# Side-chain chemistry of a minibinder against a PadR family regulator

This site on a PadR family transcriptional regulator from Clostridiaceae posed a mixed chemical problem. Its helices and loops placed aromatic rings among acidic and basic side chains, so a binder had to cover nonpolar surface while accommodating polar groups otherwise surrounded by water. All structures and changes in binding described here came from calculation, not experiment.

Target sequence: MINSEISTNKLDLPGCNAFTTRNTNNDYKAAYNRMFLTKISSSSFLLLYTLFLLNKSSEPLYGAEMLTEIRRGVSYDIWGPSHGTYYPLLERMVTAGYIENAITTLSRKFYTITALGTEELKLKLYEFKPMLIESSKFFSNVLSEMYNE

Starting minibinder, 94 residues: SERENMELAGMFFQVGYQLGKIKNTPKFKKFSKEDQKDLNDALKELQDYFKKHGKYFIPGEPFFIDDPKDREEFEKLVEKSDNLLERLVKKYFQ

Predicted structure:
């Protein structure tokens, strides 16, 4: 039976005693040890997809909007980055110059892609595509072999 | 509107993140005891609301609070937390 309710919502805030992110060292190491996408970590994919969303959008986006779209792509919620994990990535992307924010208050941040971010997106998409194709082909073959699909 | 809902959700998550960062700074230990308590209480309230009302925070689904009382509570919590954030930043970081 497939567990249709595998999602566990949590608010992962820095400085909270009930952080499950203290256990993320194991999750982080597991993500870097992924057999088929070993050169693409969770953070690398989040960076790529964030740039993709911002490049596609005609409007500035909030982090919550982008994370909602990213989570939609993971239908089974097997991998689900928290807001507390995602926002540090956004800050690093701003520092790197890939995106910029319009700050009306510390609690209200919109993001837009920069010219440098657009170039980084083009590079990342070029590098990611062959890995995605090979991974997709591998999993299709496994599915066919193991399940006659 | 869906845009306004996402702005509200964005404020909730961003203010929680910023308050948490402040707690992790060495300067937090130098806050007054009252301010330390206020920050810890705010983080707990944000976590408690998120935990209690998890149905509004389903991954991959648009943010929408359909119960007017739950929405009013959420908006007040976000506003209170944002005011605390602004006060602490002004007092200790500027």
């Amino acid at each position: 039976m497939i567990n249709s309710e595998i999602s566990t919502n949590k608010l992962d805030l820095p400085g909270c005693n009930a952080f499950t992110t203290r256990n993320t060292n194991n999750d982080y190491k597991a993500a870097y040890n992924r057999m088929f996408l070993t050169k693409i970590s969770s953070s690398s994919f989040l960076l790529l997809y964030t740039l993709f969303l911002l490049n596609k959008s005609s409007e500035p986006l909030y982090g919550a909007e982008m994370l909602t779209e990213i989570r939609r792509g993971v239908s089974y919620d097997i991998w689900g980055p928290s807001h507390g994990t995602y926002y540090p990535l956004l800050e690093r992307m701003v520092t790197a110059g890939y995106i910029e924010n319009a700050i009306t208050t510390l609690s209200r941040k919109f993001y837009t892609i920069t010219a440098l971010g657009t170039e980084e997106l083009k590079l990342k998409l070029y590098e990611f595509k062959p890995m995605l194709i090979e991974s997709s082909k591998f999993f299709s073959n496994v599915l066919s072999e193991m399940y006659n699909e | 509107s869906e845009r306004e809902n996402m702005e509200l959700a964005g404020m909730f998550f961003q203010v929680g993140y910023q308050l948490g960062k402040i707690k992790n700074t060495p300067k937090f230990k130098k806050f007054s005891k009252e301010d330390q308590k206020d920050l810890n209480d705010a983080l707990k309230e944000l976590q408690d609301y998120f935990k209690k009302h998890g149905k509004y925070f389903i991954p991959g689904e648009p943010f929408f609070i359909d119960d007017p009382k739950d929405r009013e509570e959420f908006e007040k919590l976000v506003e209170k937390s944002d005011n605390l954030l602004e006060r602490l930043v002004k007092k200790y970081f500027q």

The binder's first helix made most of the starting contacts, with others from helices 3 and 4 and a loop. Each mutant was compared with its parent, the best design up to that point. Residues belong to the binder unless marked as the target's.

## 1. Gln14 to Lys and Val89 to Phe

Gln14 in helix 1 lay against target Ser107 and Lys109, and Val89 in helix 4 against target Leu106. The predicted effect was strongly negative. No reliable binding arrangement emerged, leaving charge repulsion at position 14 and crowding at position 89 as conjectures.

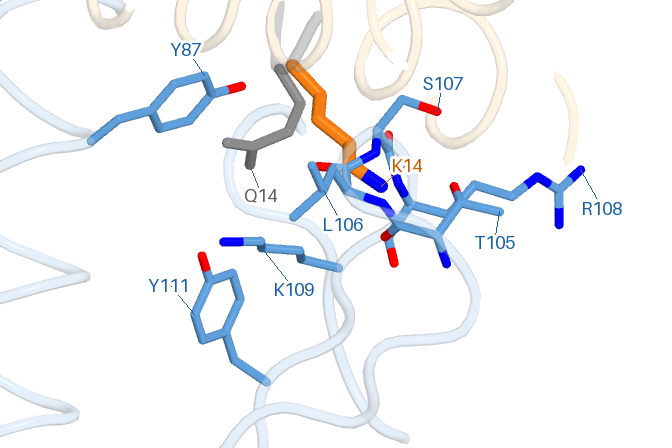
Gln14 to Lys is overlaid on the parent's pose near target Ser107 and Lys109, with the old side chain gray, the new one orange and target residues blue. Only one of the repeated predictions is pictured each time, with dashes for its possible hydrogen bonds; a bond that most other predictions lack is treated as absent in the text.

## 2. Gln14 to Tyr and Pro62 to His

Gln14, beside target Ser107 and Lys109, was replaced along with Pro62, a loop residue without a regular target partner. The calculation heavily disfavored this mutant. It could not be placed with confidence; tyrosine may have been too bulky, or losing proline may have loosened the loop.

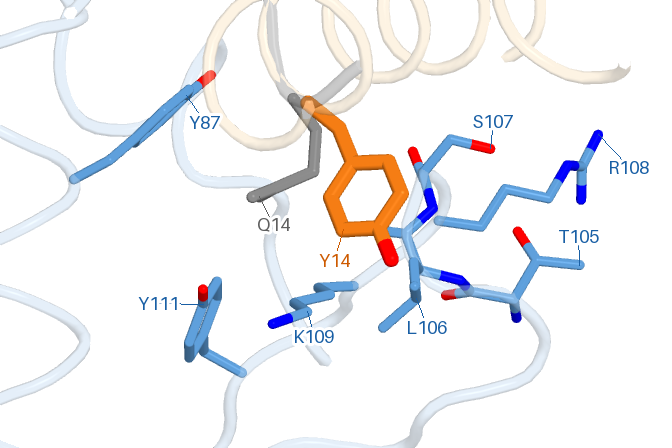
Gln14 to Tyr is superimposed on the parent's pose near target Tyr87, Ser107 and Lys109.

## 3. Gly10 to Asp and Thr25 to Ser

Gly10 in helix 1 only grazed target Ala64, Tyr87 and Ser107, while loop residue Thr25 made no lasting contact. The pair was predicted to stabilize the complex and was carried forward. The binder shifted, and Asp10 settled against target Tyr62 and Ala64, hydrogen bonding to the target's Ala64 backbone and Tyr87. Its carboxylate probably satisfied donors that glycine could not. Ser25 gained no partner.

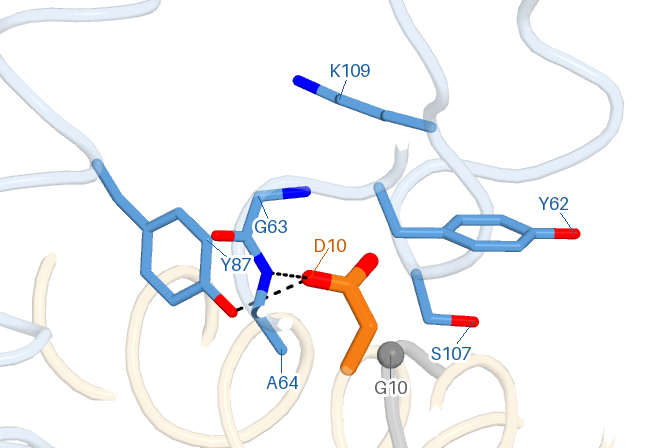
Gly10 to Asp is shown with target Tyr62, Gly63, Ala64 and Tyr87.

## 4. Lys21 to Tyr and Asp82 to His

Lys21 in helix 1 formed a salt bridge with target Glu91, and Asp82 in helix 4 hydrogen bonded to target Ser107. Replacing both had a negative predicted effect. In a shifted pose, His82 kept the hydrogen bond and reached target Thr105, but Tyr21 held no steady contact. Losing the salt bridge was the likelier cause.

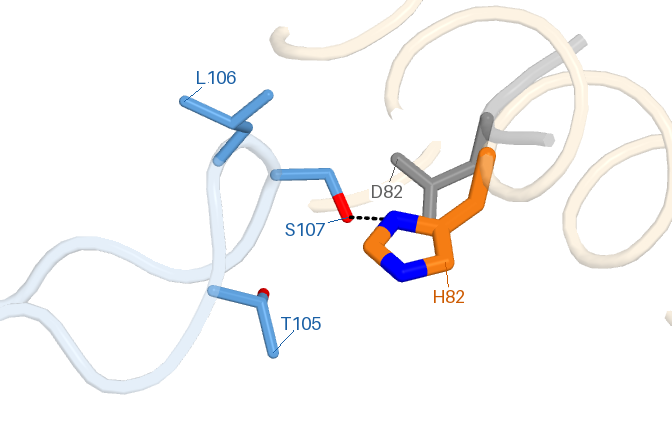
Asp82 to His appears beside target Thr105, Leu106 and Ser107.

## 5. Leu46 to Glu

Leu46 in helix 3 had no consistent contact with the target. The predicted effect was neutral, and the parent stood. Glu46 touched target Leu13, and repositioning brought Gln14, Val15 and Tyr17 against target Lys109, Ser107 and Pro14, respectively. These added contacts apparently offered no net benefit.

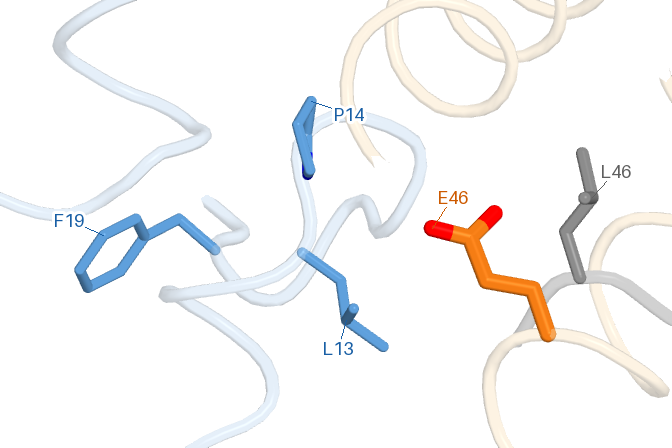
Leu46 to Glu is drawn with target Leu13, Pro14 and Phe19.

## 6. Gln18 to Leu and Asn83 to Lys

Gln18 in helix 1 rested on target Leu106, whereas Asn83 in helix 4 lacked a regular partner. The calculation was indifferent, so neither substitution was kept. The binder moved, but Leu18 met the same leucine and Lys83 remained unengaged, suggesting little reward for a more hydrophobic contact here.

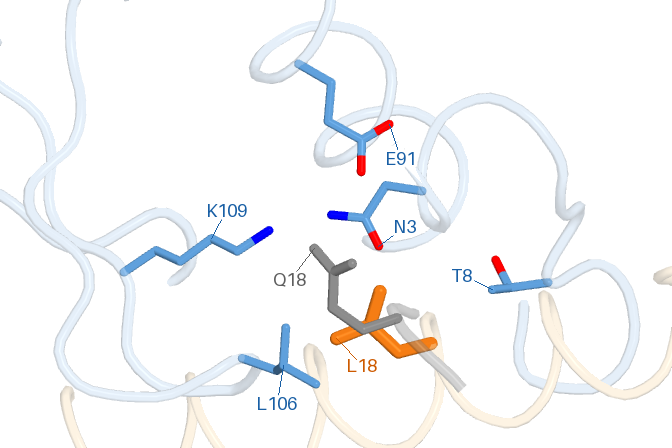
Gln18 to Leu is shown near target Glu91, Leu106 and Lys109.

## 7. Asp10 to Gly and Asn24 to Lys

Asp10 touched target Tyr62 and hydrogen bonded to the target's Ala64 backbone and Tyr87; Asn24, late in helix 1, had no stable contact. The mutant was predicted to destabilize the complex greatly. Gly10 made only glancing contacts, the pose changed, and Glu7 lost its hydrogen bond to target Tyr62. The missing hydrogen bonds probably contributed, while Lys24 found no partner.

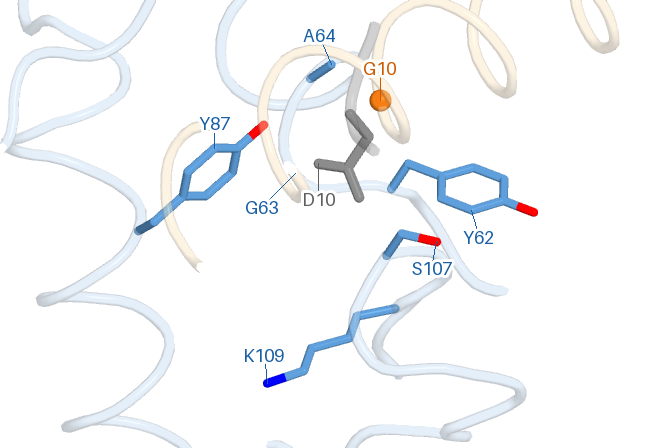
Asp10 to Gly appears among target Tyr62, Ala64, Tyr87 and Ser107.

## 8. Met11 to Asp and Gly20 to Ser

In helix 1, Met11 lay against target Arg108, and Gly20 made no persistent contact. This pair was disfavored by the calculation. As the binder shifted, Asp11 formed a salt bridge with that arginine, Ser20 brushed target Pro14, and Arg3 met target Tyr62. An exposed ion pair may have been worth less than methionine's packing, although Ser20 could also have been responsible.

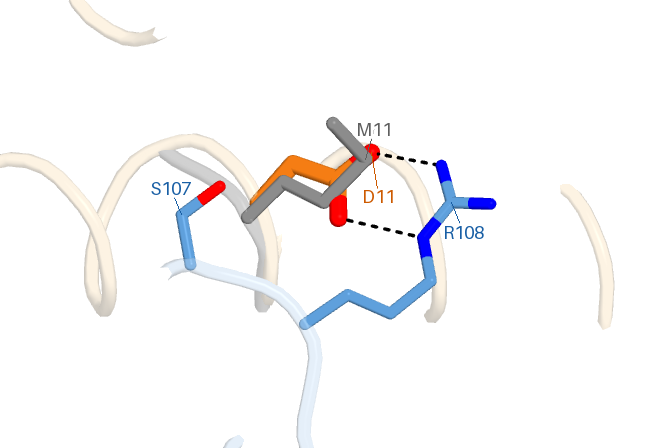
Met11 to Asp is drawn beside target Ser107 and Arg108.

## 9. Asp10 to Arg

Asp10 sat against target Tyr62, accepting hydrogen bonds from the target's Ala64 backbone and Tyr87. Arginine had a large negative predicted effect. No dependable pose was found, plausibly because a long cation could neither fit the space nor accept those bonds.

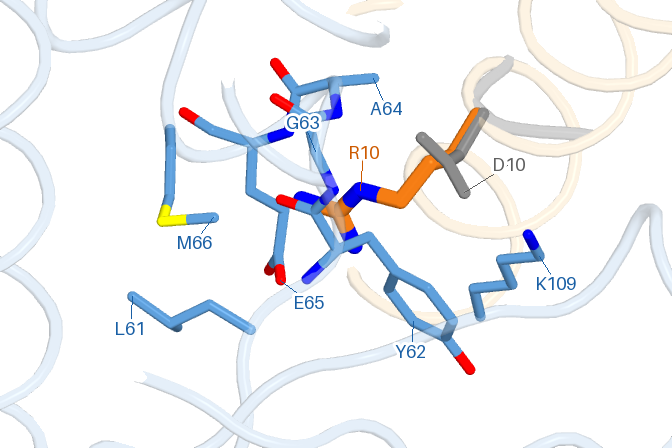
Asp10 to Arg is overlaid on the parent's pose near target Tyr62, Gly63 and Ala64.

## 10. Asp10 to Gly

Asp10, the hydrogen-bond partner of target Ala64 and Tyr87, was reverted on its own. The calculation disfavored the reversion. Those bonds vanished in a shifted pose, as did the bond from Glu7 to target Tyr62. Because Ser25 remained, this isolated the aspartate as beneficial. The steeper loss in mutant 7 suggested an added cost from Lys24, which the contacts did not explain.

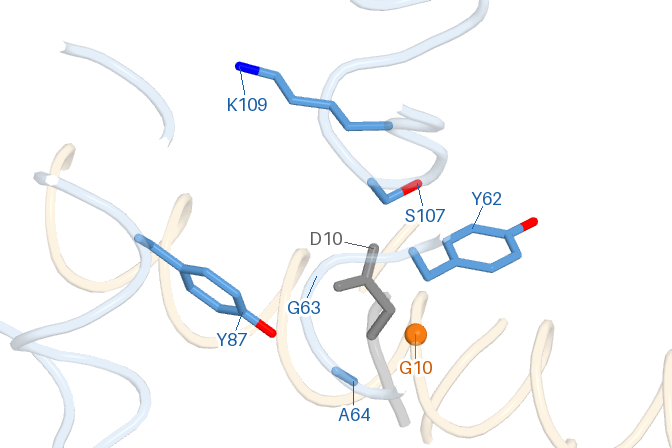
Asp10 to Gly is shown with target Tyr62, Ala64, Tyr87 and Ser107.

## 11. Phe50 to Tyr and Gly54 to Pro

Phe50 in helix 3 leaned on target Leu13, and loop residue Gly54 had no steady partner. Predicted stability was essentially unchanged, and the parent was retained. Tyr50 only skimmed that leucine and Pro54 gained no contact, hinting that this packing mattered little.

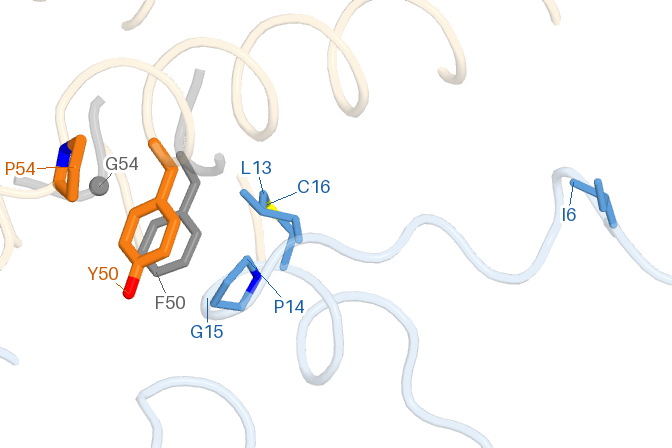
Phe50 to Tyr and Gly54 to Pro appear with target Leu13, Pro14 and Cys16.

## 12. Gln14 to Leu and Leu43 to Glu

Gln14 now contacted target Tyr87 and Ser107, while Leu43 in helix 3 made no regular contact. The substitutions were predicted to destabilize the complex severely. Leu14 met target Tyr87, Glu91 and Lys109, and Glu43 remained unengaged. The binder shifted and traded contacts, losing the hydrogen bond from Glu7 to target Tyr62 and the packing of Asp10 against target Ala64. Leucine may have suited its polar neighbors poorly, or glutamate may have disturbed the binder's fold.

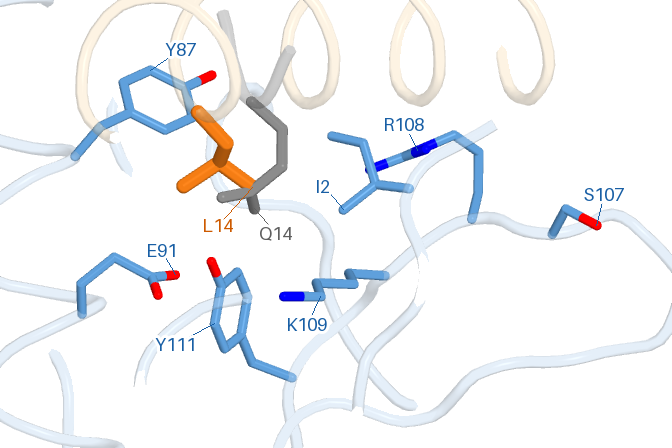
Gln14 to Leu is drawn among target Tyr87, Glu91, Lys109 and Tyr111.

## 13. Ala9 to Leu and Tyr17 to Phe

In helix 1, Ala9 scarcely reached target Ala64, while Tyr17 covered target Tyr87, Pro88 and Glu91 and hydrogen bonded to the last. The predicted effect was positive, and both substitutions entered the parent. In an adjusted pose, Leu9 packed against target Ala64 and Asp10 against target Tyr87. Phe17 kept the ring contacts without the hydrogen bond. Better nonpolar coverage was a plausible reason, though neither substitution was tested alone.

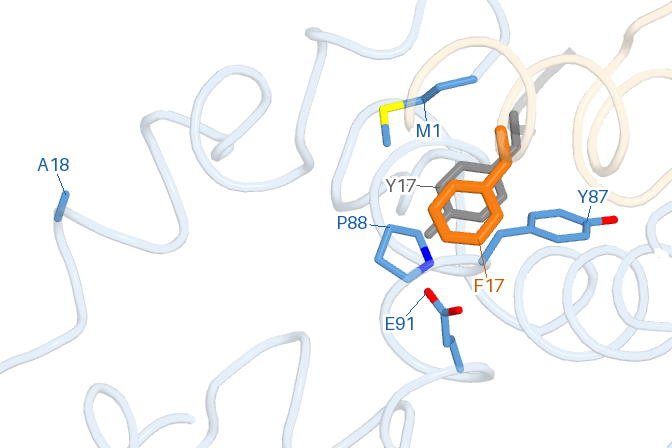
Tyr17 to Phe is shown against target Tyr87, Pro88 and Glu91.

## 14. Phe17 to Tyr and Asp82 to Ser

Phe17 lay across target Tyr87, Pro88 and Glu91, and Asp82 bonded to target Ser107. The calculation neither favored nor disfavored the mutant, which was set aside. With the binder repositioned, Tyr17 regained its bond to target Glu91 and touched target Asn17, while Ser82 preserved the bond to target Ser107. The ring hydroxyl thus seemed dispensable, pointing tentatively to Leu9 as the source of the preceding gain.

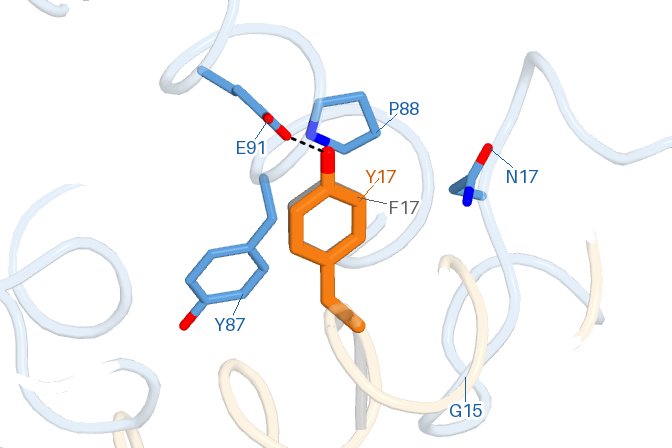
Phe17 to Tyr appears near target Asn17, Tyr87 and Glu91, with the parent overlaid on the new pose.

## 15. Gly16 to Glu

Gly16 in helix 1 had no sustained contact with the target. Glutamate was favored by the calculation and carried forward. It hydrogen bonded to target His83, and a shift brought Phe50 against the same histidine. The gain probably reflected these contacts, perhaps helped by glutamate's greater helix propensity.

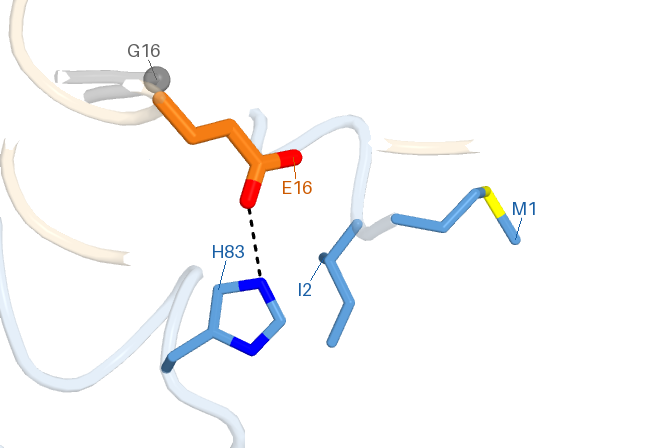
Gly16 to Glu is drawn beside target His83.

## 16. Phe13 to Asp

Phe13 in helix 1 nestled against target His83 and Tyr87. The substitution was predicted to destabilize the complex. Asp13 still touched both rings, but packing was lost between Asp10 and target Tyr87 and between Phe50 and target His83. A small, charged group presumably filled this aromatic space poorly.

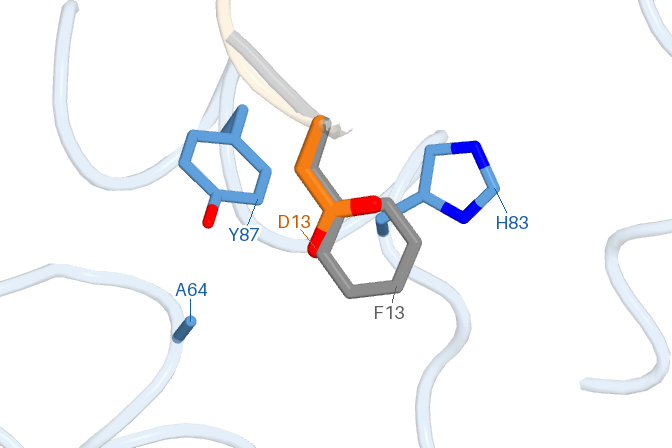
Phe13 to Asp is shown near target His83 and Tyr87, with the parent superimposed on the new pose.

## 17. Gln47 to Met

Gln47 in helix 3 lacked a steady target partner in this parent. The predicted effect was negligible, and methionine was not adopted. It also made no lasting contact, consistent with a position outside the interface.

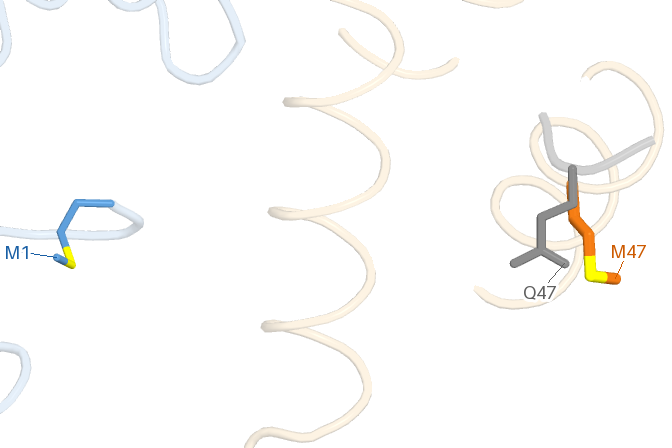
Gln47 to Met appears with target Met1.

## 18. Arg3 to Leu and Phe13 to Leu

Arg3, early in helix 1, formed salt bridges with target Glu59 and Glu65, bonded to the target's Pro60 backbone and lay against target Tyr62. Phe13 contacted target His83 and Tyr87. The predicted effect was negative. Leu3 kept only the tyrosine contact, whereas Leu13 still met both rings. Gln14 lost a hydrogen bond to target Tyr111, and Gln18 gained one to target Glu91. Removing arginine's polar network was a likely cost, though the smaller side chain at position 13 may have contributed.

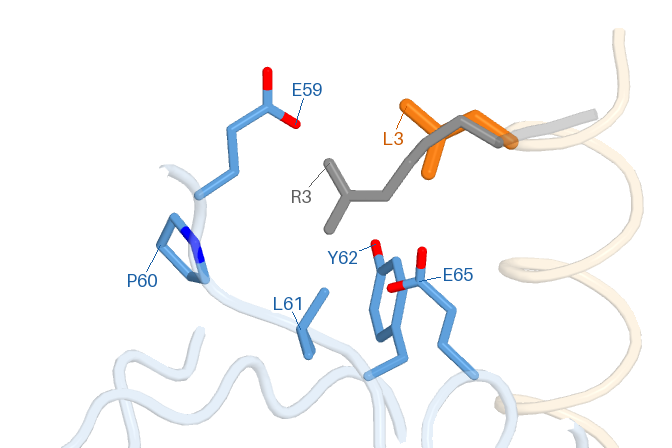
Arg3 to Leu is drawn with target Glu59, Pro60, Tyr62 and Glu65.

## The resulting design and the target's preferences

Mutant 15 was the best design overall, with a confidently modelled interface and predicted binding far better than at the start. It carried Ala9 to Leu, Gly10 to Asp, Gly16 to Glu, Tyr17 to Phe and Thr25 to Ser.

Final sequence: SERENMELLDMFFQVEFQLGKIKNSPKFKKFSKEDQKDLNDALKELQDYFKKHGKYFIPGEPFFIDDPKDREEFEKLVEKSDNLLERLVKKYFQ

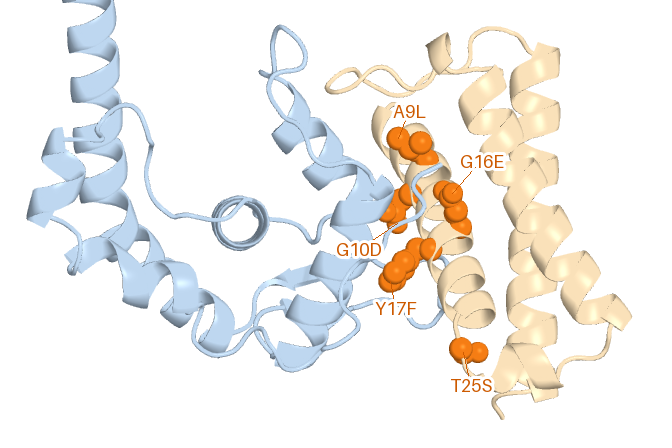
The final complex is shown with the target pale blue, the binder pale orange and side chains that differ from the start as orange spheres.

The predictions favored an interface carried by helix 1, with the clearest evidence for two acidic side chains. Asp10 ultimately bonded to the target's Gly63 and Ala64 backbone and to target Tyr87, and Glu16 bonded to target His83. Around them, the calculation preferred nonpolar packing: Phe13 against target His83 and Tyr87, and probably Leu9 against target Ala64. Either Phe or Tyr served at position 17.

Paired substitutions gave less certain support for keeping Arg3 and Lys21 opposite the target's glutamates, Met11 against target Arg108, and the neutral, polar Gln14 near target Tyr111. Every mutant that replaced Gln14 was strongly disfavored, whereas the changes tried at positions 18, 46, 47, 50, 54 and 83 made little predicted difference. The predictions argued against glycine or arginine at position 10, against aspartate at position 13, and against assuming that a new salt bridge or extra contact would improve a design.